The surface this binder covers belongs to the PRC-barrel domain-containing protein from Halobaculum gomorrense, and it mixes strand and loop. Gln27, Thr28 and Ala29 run along one strand, Gly30 and Ser31 form a turn, and Thr32, Ala33 and His34 continue into the next strand. Glu60 and Arg62 lie on a neighbouring strand, with Glu56 and Glu57 in a loop. So the binder meets exposed backbone, small side chains and several charges.

Target sequence: MVRNFRAEDEGKRVMTADGDEIGTIEQTAGSTAHVKPAMNLSQSVRRRLGWAEEGEETYELRTSKVDDIGADEIRLKQNL

The binder is a nanobody, a single antibody domain that reaches its target mainly through three loops, CDR1, CDR2 and CDR3. Residues are numbered sequentially along each chain shown.

Starting nanobody sequence: EVQLVESGGGLVQAGGSLRLSCVASGITLKNRVLAWYRQPPGNERDWVATITRAETDYADSVKGRFTVSRDNAKNTLYLQMNSLEPEDTATYYCFDLVRNIWGQGTLVTVSS

In silico complex, binder last:
């Protein structure tokens, strides 16, 4: 399991296992982060992340969906 | 105007308990991702606990002693702090993750 998010993770790119950027980390609090979503994010990815509903304010990412926290990017698990 | 206002801090002996409150105005706390942080004197602000719609999460240093909760009817976030230690001395802040909004803080001093 990956570590909790830290303030140093703010600004990191969030990447799917296939290498697609889905957003950037804006704020963190423990195992939860708020993500600024990328433009033109596919509906299938949005649904798997729980971001599919129109008008939802929260684009949250939990460490349970993360495979690796790198220096410049955060990589998601393949089975989203 | 959105505001978060903490209260309940004070002086307490080691081993004691306190409950902190964070009352929100201008927003409804229901279903929001909210957190408690603390800043010990002369140090950086440290994450303490997070509550989401579904889960709670705690820093290792407070697990088993602190409990975060929310009362939607009162639009209030709580932090129950038990078995307090001098190392828990800090100003405690509530934080709304999505809005990036901090409260003003409430001071907790734990004497040995």
């Amino acid at each position: 399991m990956v570590r909790n998010f830290r303030a140093e993770d703010e600004g990191k790119r969030v990447m799917t296992a296939d290498g697609d950027e889905i957003g950037t980390i804006e704020q963190t609090a423990g195992s939860t982060a708020h993500v600024k979503p990328a433009m033109n994010l596919s509906q299938s990815v949005r649904r798997r992340l729980g971001w599919a509903e129109e008008g939802e304010e929260t684009y949250e990412l939990r460490t349970s969906k993360v495979d690796d926290i790198g220096a410049d990017e955060i990589r998601l698990k393949q089975n989203l | 105007e959105v505001q978060l206002v903490e209260s309940g801090g004070g002086l307490v002996q080691a081993g004691g308990s306190l409950r902190l409150s964070c009352v929100a105005s201008g927003i409804t706390l229901k279903n929001r991702v909210l957190a408690w942080y603390r800043q010990p004197p002369g140090n950086e602000r440290d994450w303490v606990a997070t509550i989401t719609r579904a889960e709670t999460d705690y820093a290792d240093s407070v697990k088993g002693r602190f409990t975060v909760s929310r009362d939607n009817a009162k639009n209030t976030l709580y932090l129950q702090m038990n078995s307090l230690e001098p190392e828990d001395t800090a100003t405690y802040y509530c934080f709304d993750l999505v809005r990036n909004i901090w409260g003003q803080g409430t001071l907790v001093t734990v004497s040995s």

Structures and outcomes alike are computed here; nobody has measured any of this binding. In the starting model, framework Tyr37 and CDR2 Thr50 use their side chains to hydrogen-bond the target's backbone at Thr28 and Ala29. Framework Trp47 covers target Ala29 and Gly30. CDR2 also supplies Asp57, bonded to target Ser31, and Glu55, paired with target Arg62. CDR3 lies over target Gln27 and His34.

Q: Asn100 sits near the end of CDR3. What does the replacement N100Q, which lengthens the side chain but keeps its amide, do to the starting design?

A: The mutant is far inferior by the score, so Asn100 stays. In the starting model, Asn100 rests against target Gln27; with Gln100, the binder can no longer be placed with confidence. The longer side chain may simply be too large for this spot, though that is an inference.

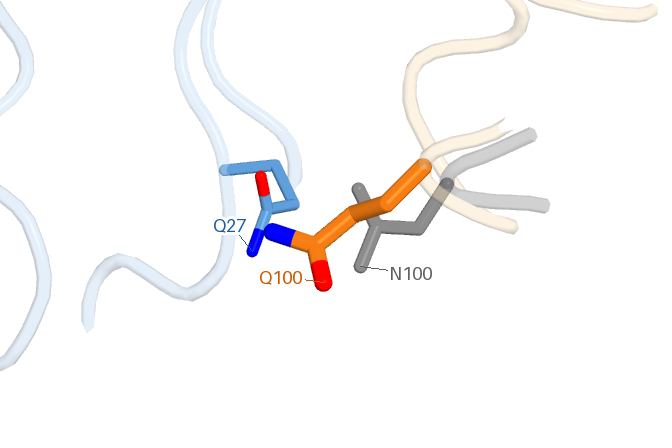
N100Q next to target Gln27, with the old side chain in gray, the new one in orange and the target's residues in blue. Throughout, dashed lines are the polar contacts of just the one model drawn; the text follows the consensus of the predictions, so the two can differ.

Q: One position earlier in CDR3 is Arg99. What happens with R99P, which swaps a long, charged side chain for a rigid ring?

A: The predicted effect is strongly negative, and the starting design remains the best design so far. Arg99 has no lasting contact with the target in this model, so lost contacts don't explain the result. Proline stiffens the backbone, which may disturb the loop; the mutant's binding pose is uncertain.

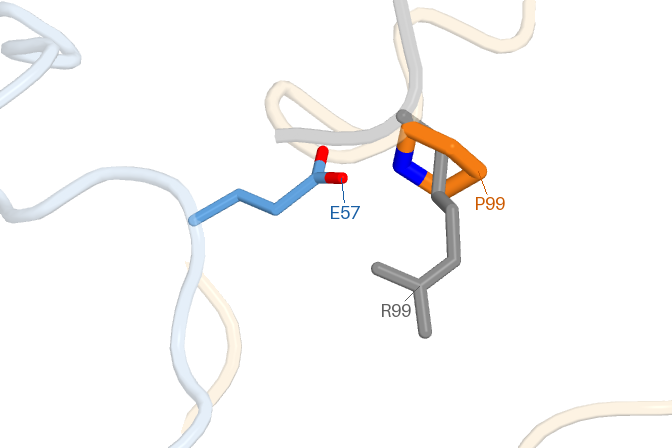
R99P, drawn with target Glu57.

Q: Leu97 lies in the middle of CDR3. How does L97I fare, when the two side chains have the same atoms in a different branching?

A: This mutant outperforms the starting design in silico and becomes the best design so far. Residue 97 keeps its backbone hydrogen bond to target Gln27 and its contact with target Ala33 and His34, but gives up side-chain contact with Gln27 and Thr28. Elsewhere, binder Val33 now meets target Glu60 and binder Thr52 meets target Thr32. Those gains may outweigh the local losses, though the contacts don't settle it.

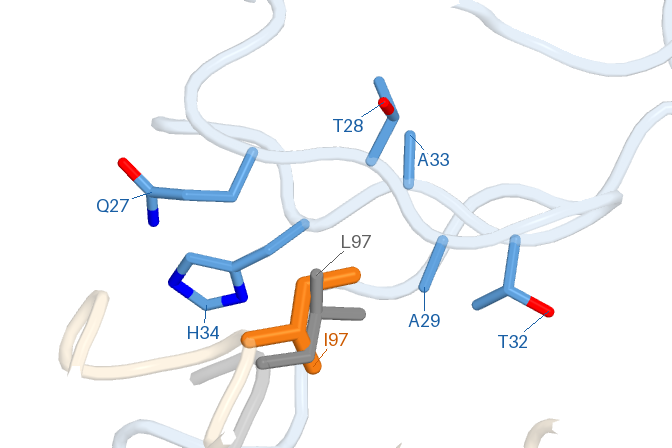
L97I among target residues Gln27, Thr28, Ala29, Thr32, Ala33 and His34.

Q: Back at Asn100, what does N100R do, bringing both length and a positive charge?

A: It is far inferior by the score, and Asn100 is kept. The original side chain lies against target Gln27, and the arginine mutant has no reliable modelled placement. Like the glutamine tried here before, arginine is larger than asparagine, so limited room is a reasonable inference.

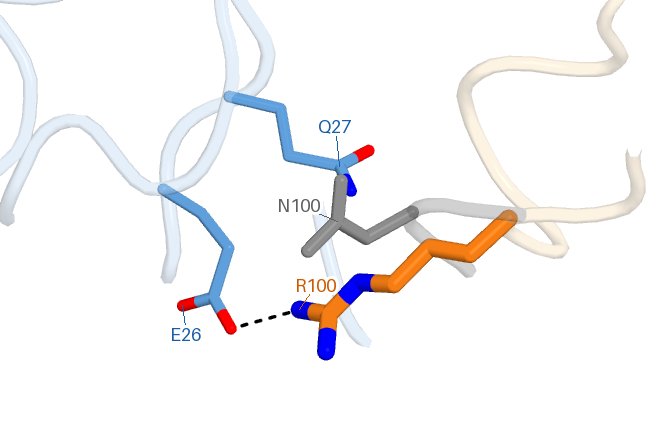
N100R near target Glu26 and Gln27.

Q: The best design so far carries Ile97. What if I97P puts proline at this central CDR3 position?

A: The mutant underperforms badly in silico and is not carried forward. Ile97 bonds to target Gln27 through its own backbone and covers target Ala33 and His34 with its side chain. With Pro97 the complex is no longer predicted confidently. Proline's rigid ring probably suits this stretch of backbone poorly.

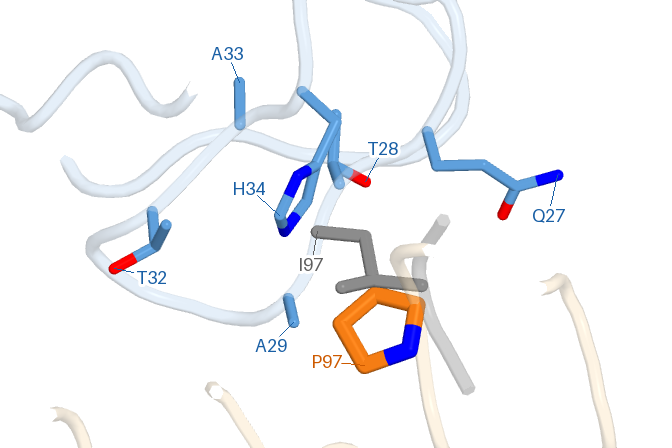
I97P among target residues Gln27, Thr28, Ala29, Thr32, Ala33 and His34.

Q: Arg53 is in CDR2. What does R53Q do, keeping a fairly long polar side chain but removing its charge?

A: The mutant is inferior by the score, so Arg53 stays. Arg53 only grazes target Gly50, Glu53, Thr58 and Glu60, and Gln53 holds no lasting contact. Contacts from binder Val33 to target Glu60, Thr52 to Thr32 and Glu55 to Arg62 also weaken or vanish. A positive charge near two glutamates is plausibly useful even without close contact.

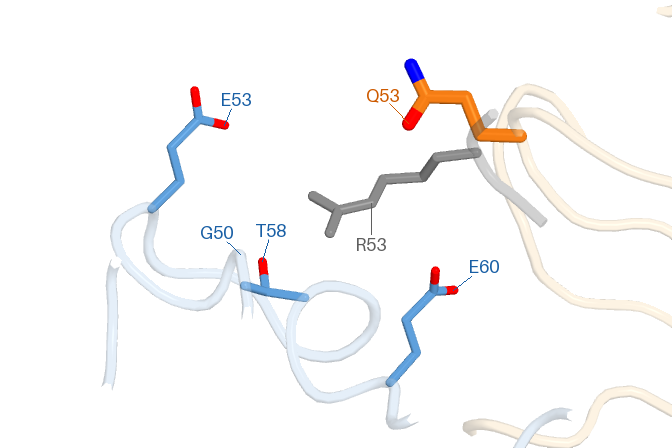
R53Q near target Gly50, Glu53, Thr58 and Glu60.

Q: Thr50 opens CDR2 with a small, polar side chain. What does T50K do?

A: The predicted effect is strongly negative, and threonine remains. Thr50's side chain hydrogen-bonds the backbone of target Ala29, while the lysine mutant yields no trustworthy complex. Lysine is much larger, and crowding is the likely reason.

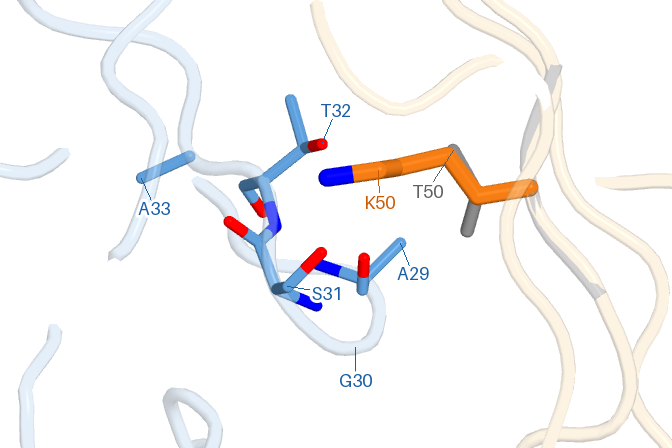
T50K, laid onto the earlier design's pose, with target Ala29, Gly30, Ser31, Thr32 and Ala33.

Q: Asn31 is in CDR1. What follows from N31V, which trades a polar side chain for a greasy one?

A: The mutant underperforms the best design so far in silico and is set aside. Asn31 makes only light contact with target Glu57, and Val31 makes none that lasts. Binder Thr52 gains a hydrogen bond to target Arg62, yet the prediction still worsens. A side chain that cannot hydrogen-bond may be a poor neighbour for a charged glutamate.

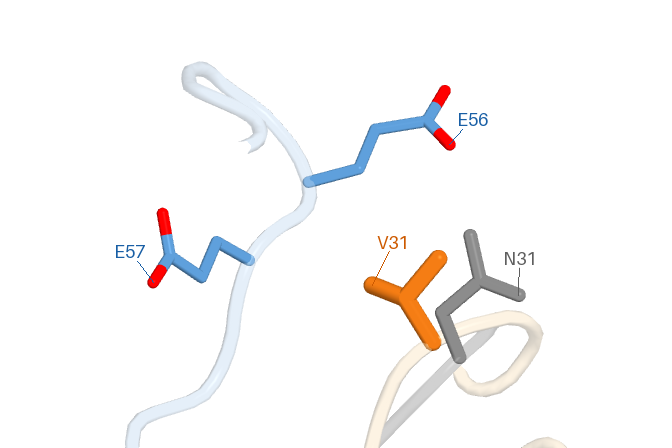
N31V near target Glu56 and Glu57.

Q: What does R99Y do in CDR3, replacing a positive charge with an aromatic ring?

A: It is inferior by the score, and Arg99 is retained. In the best design so far, Arg99 forms a salt bridge with target Glu56, which Tyr99 does not replace. Binder Arg32 loses its own salt bridge to Glu56, Val98 loses contact with that residue, and Ile97 loses its backbone bond to Gln27. The missing positive charge is the simplest explanation.

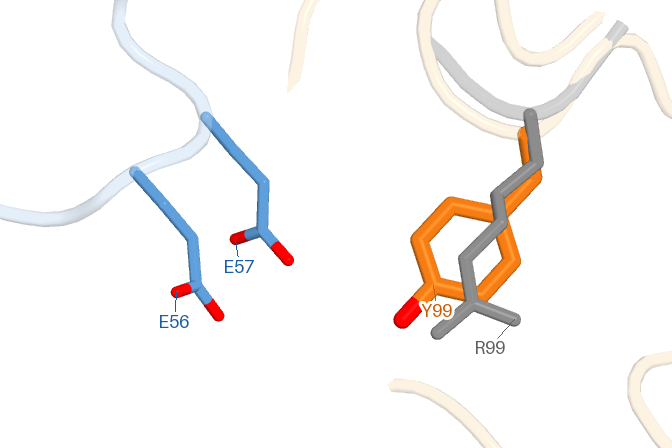
R99Y near target Glu56 and Glu57.

Q: Arg53 in CDR2 comes up again. What does R53S do, with a side chain both short and uncharged?

A: The mutant is far inferior by the score, so arginine stays. The light contacts with target Gly50, Glu53, Thr58 and Glu60 are not maintained, and binder Thr52 leaves target Thr32. As with glutamine here, the positive charge is gone; serine also gives up the reach, which may add to the damage.

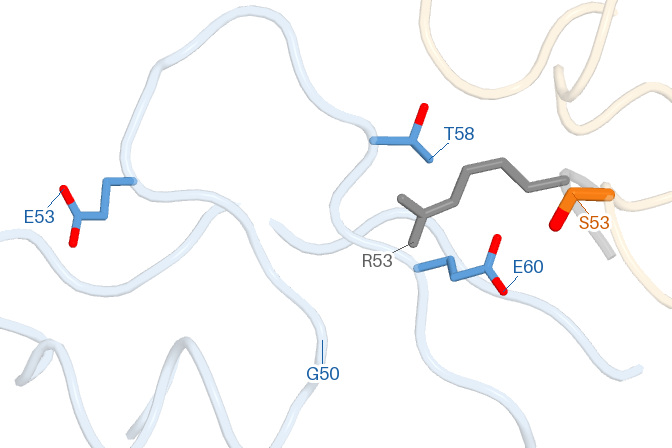
R53S near target Gly50, Glu53, Thr58 and Glu60.

Q: Phe95 begins CDR3. What does F95Y do, adding a single hydroxyl group to the ring?

A: The predicted effect is positive, and this mutant becomes the best design so far, now carrying Ile97 and Tyr95. Phe95 rests against target Gln27, whereas Tyr95 touches Gln27 and Thr28 only lightly. The contacts therefore don't explain the gain. The added polarity may suit these two polar neighbours, but that is tentative.

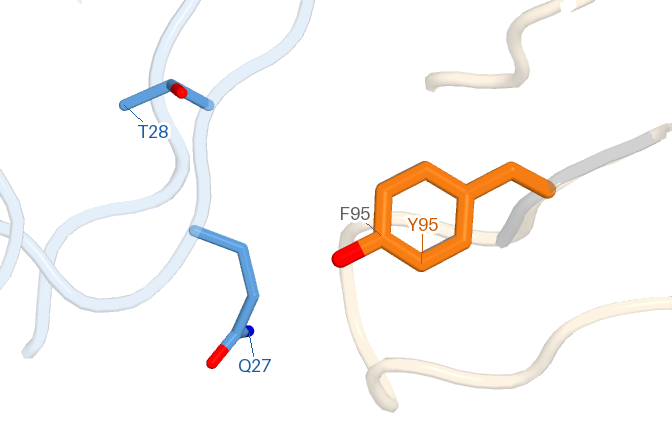
F95Y beside target Gln27 and Thr28.

Q: And what does Y95V do, removing the ring from that position altogether?

A: It underperforms badly in silico, and Tyr95 stays. Tyr95's contacts with target Gln27 and Thr28 are light, yet with Val95 the model loses confidence in how the binder sits. Phenylalanine and tyrosine are both accommodated here, so the loss of a large aromatic side chain is the likely problem.

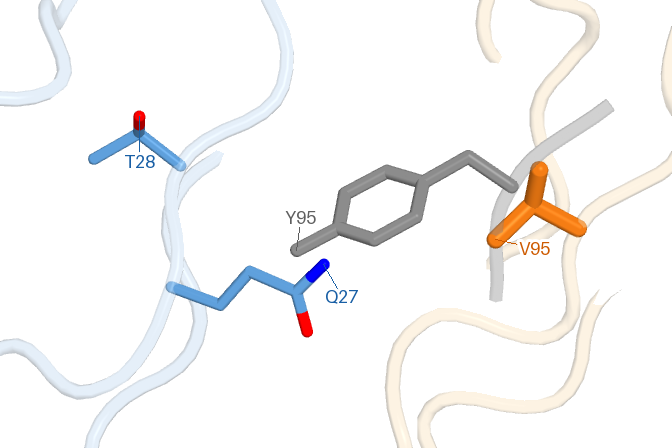
Y95V beside target Gln27 and Thr28.

Q: Arg32 belongs to CDR1. What does R32N do, exchanging a long, charged side chain for a short, neutral one?

A: The mutant is inferior by the score and goes no further. Arg32 forms a salt bridge with target Glu56, and Asn32 finds no stable partner. Binder Arg99 loses its salt bridge to the same glutamate, and Val98 loses contact with it too. Losing the positive charge probably loosens this whole corner.

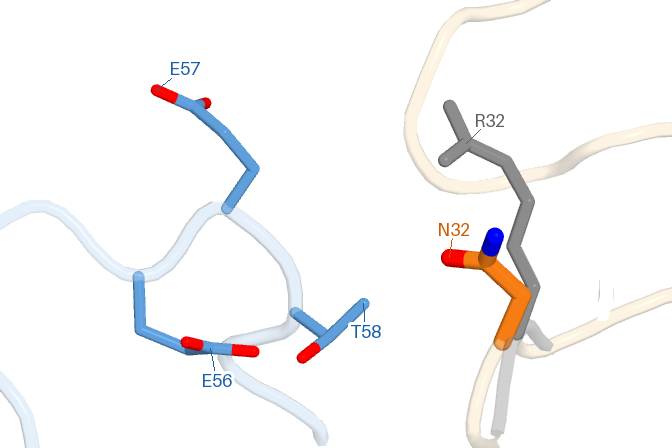
R32N near target Glu56, Glu57 and Thr58.

Q: What if Arg99 becomes lysine, R99K, so that the positive charge stays?

A: The predicted effect is negative, and arginine is kept. Lys99 still forms the salt bridge with target Glu56, but the broader contact that Arg99 makes with that residue disappears. Charge alone seems not to be enough; arginine's larger end group may cover the glutamate better.

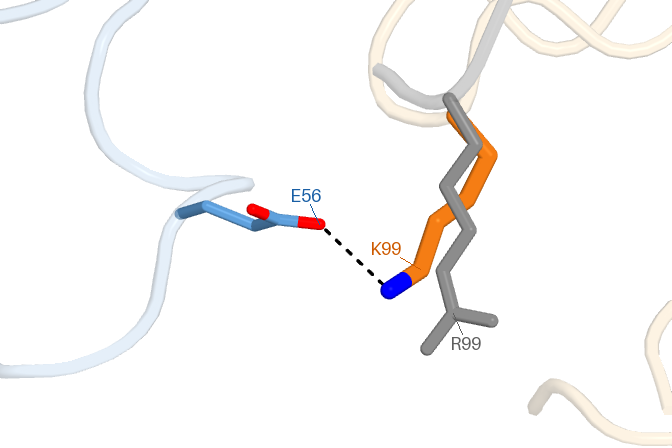
R99K beside target Glu56.

Q: At Thr50 in CDR2, what does T50L do, being larger and unable to hydrogen-bond through its side chain?

A: The mutant is far inferior by the score, so Thr50 remains. Its hydrogen bond to the backbone of target Ala29 has no possible equivalent from leucine's side chain, and no dependable placement emerges. Lysine can hydrogen-bond and also does badly here, so size is the reason that fits both.

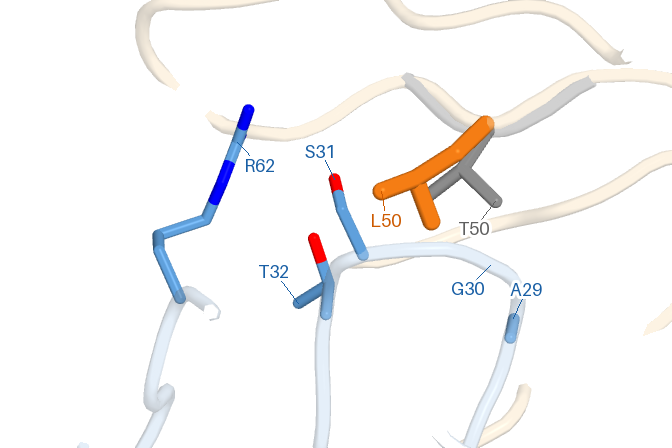
T50L, laid onto the earlier design's pose, with target Ala29, Gly30, Ser31, Thr32 and Arg62.

Q: Asp57 lies towards the end of CDR2. What does D57N do, keeping nearly the same size but dropping the negative charge?

A: The mutant underperforms badly in silico, and aspartate stays. Asp57 hydrogen-bonds both the backbone and the side chain of target Ser31; the asparagine mutant cannot be positioned confidently. Because the two side chains are so similar in size, the lost charge is the likeliest cause.

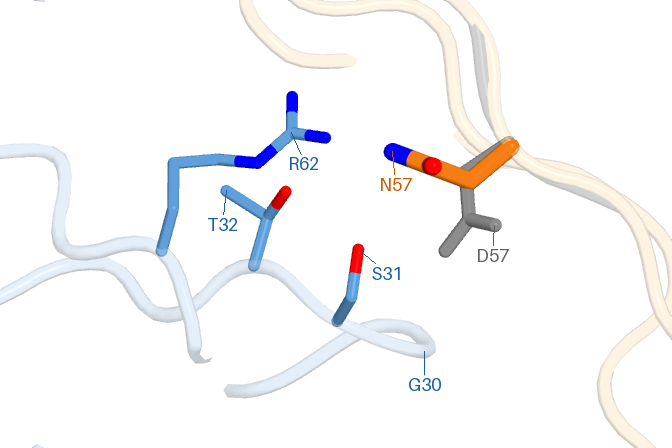
D57N, laid onto the earlier design's pose, with target Gly30, Ser31, Thr32 and Arg62.

Q: Glu55 is also in CDR2. What does E55W do, putting a large aromatic side chain in place of an acid?

A: The predicted effect is strongly negative, and Glu55 is kept. Trp55 still lies against target Arg62, but the salt bridge is gone. Binder Val33 also parts from target Glu60, and Ile97 loses its backbone bond to Gln27. Surface contact apparently cannot stand in for opposite charge here.

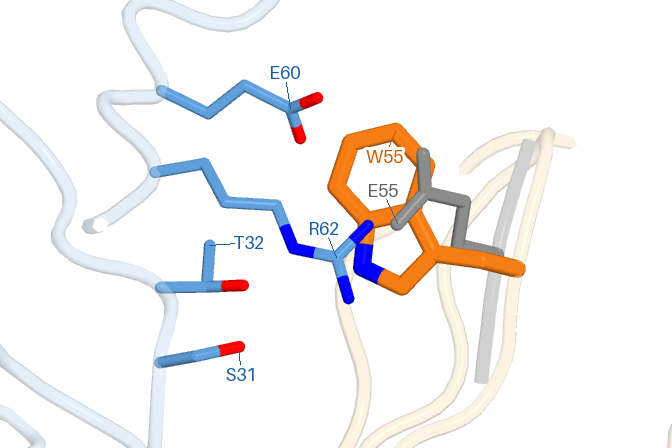
E55W near target Ser31, Thr32, Glu60 and Arg62.

Q: What does R32H do in CDR1, where histidine is shorter than arginine and usually mostly uncharged at neutral pH?

A: It is inferior by the score, and Arg32 stays in the best design so far. The salt bridge to target Glu56 disappears, leaving His32 with a light touch on target Thr58. Binder Val98 also loses its contacts with target His34, Glu56 and Glu57. As with asparagine, a weaker positive charge fits the result.

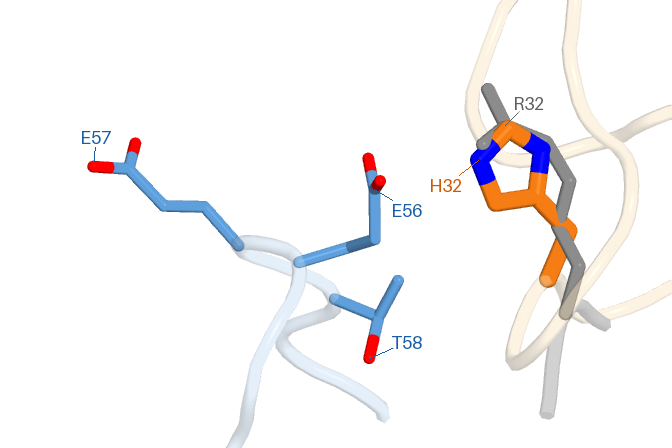
R32H near target Glu56, Glu57 and Thr58.

The overall best design is therefore the starting nanobody with L97I and F95Y, and it far outperforms the starting design in silico.

Best design sequence: EVQLVESGGGLVQAGGSLRLSCVASGITLKNRVLAWYRQPPGNERDWVATITRAETDYADSVKGRFTVSRDNAKNTLYLQMNSLEPEDTATYYCYDIVRNIWGQGTLVTVSS

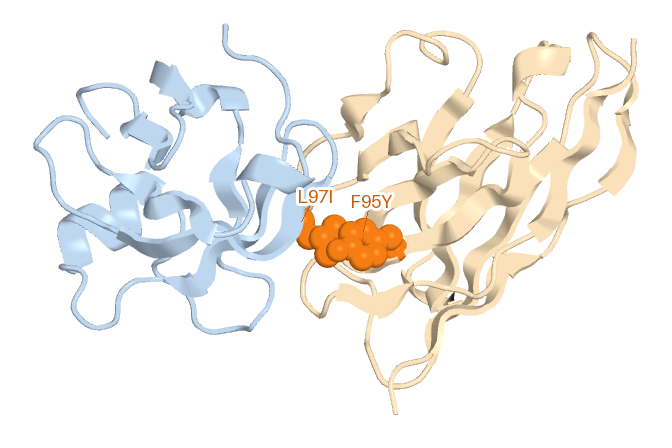
The whole complex, with the target in pale blue, the binder in pale orange and the side chains that differ from the start, Ile97 and Tyr95, as orange spheres.

What does this target want from a binder? The predictions favor matching its charges: arginine at positions 32 and 99 facing target Glu56, arginine at 53 near Glu53 and Glu60, and glutamate at 55 facing Arg62. Lysine at 99 keeps the charge but still scores worse. Around the turn, they favor a small threonine at 50 and an aspartate at 57, which reach Ala29 and Ser31. In CDR3, they favor a large aromatic residue at 95, with tyrosine ahead of phenylalanine, isoleucine ahead of leucine at 97, and a compact asparagine at 100. Asparagine at 31 is preferred to valine. Tyr37 and Trp47 also contact the target, but no replacement tests them.

The things to avoid are proline at 97 or 99, larger side chains at 50 or 100, valine at 95, and any loss of charge at 32, 53, 55, 57 or 99. The reasons remain inferences, and whether any of these designs really binds is unknown.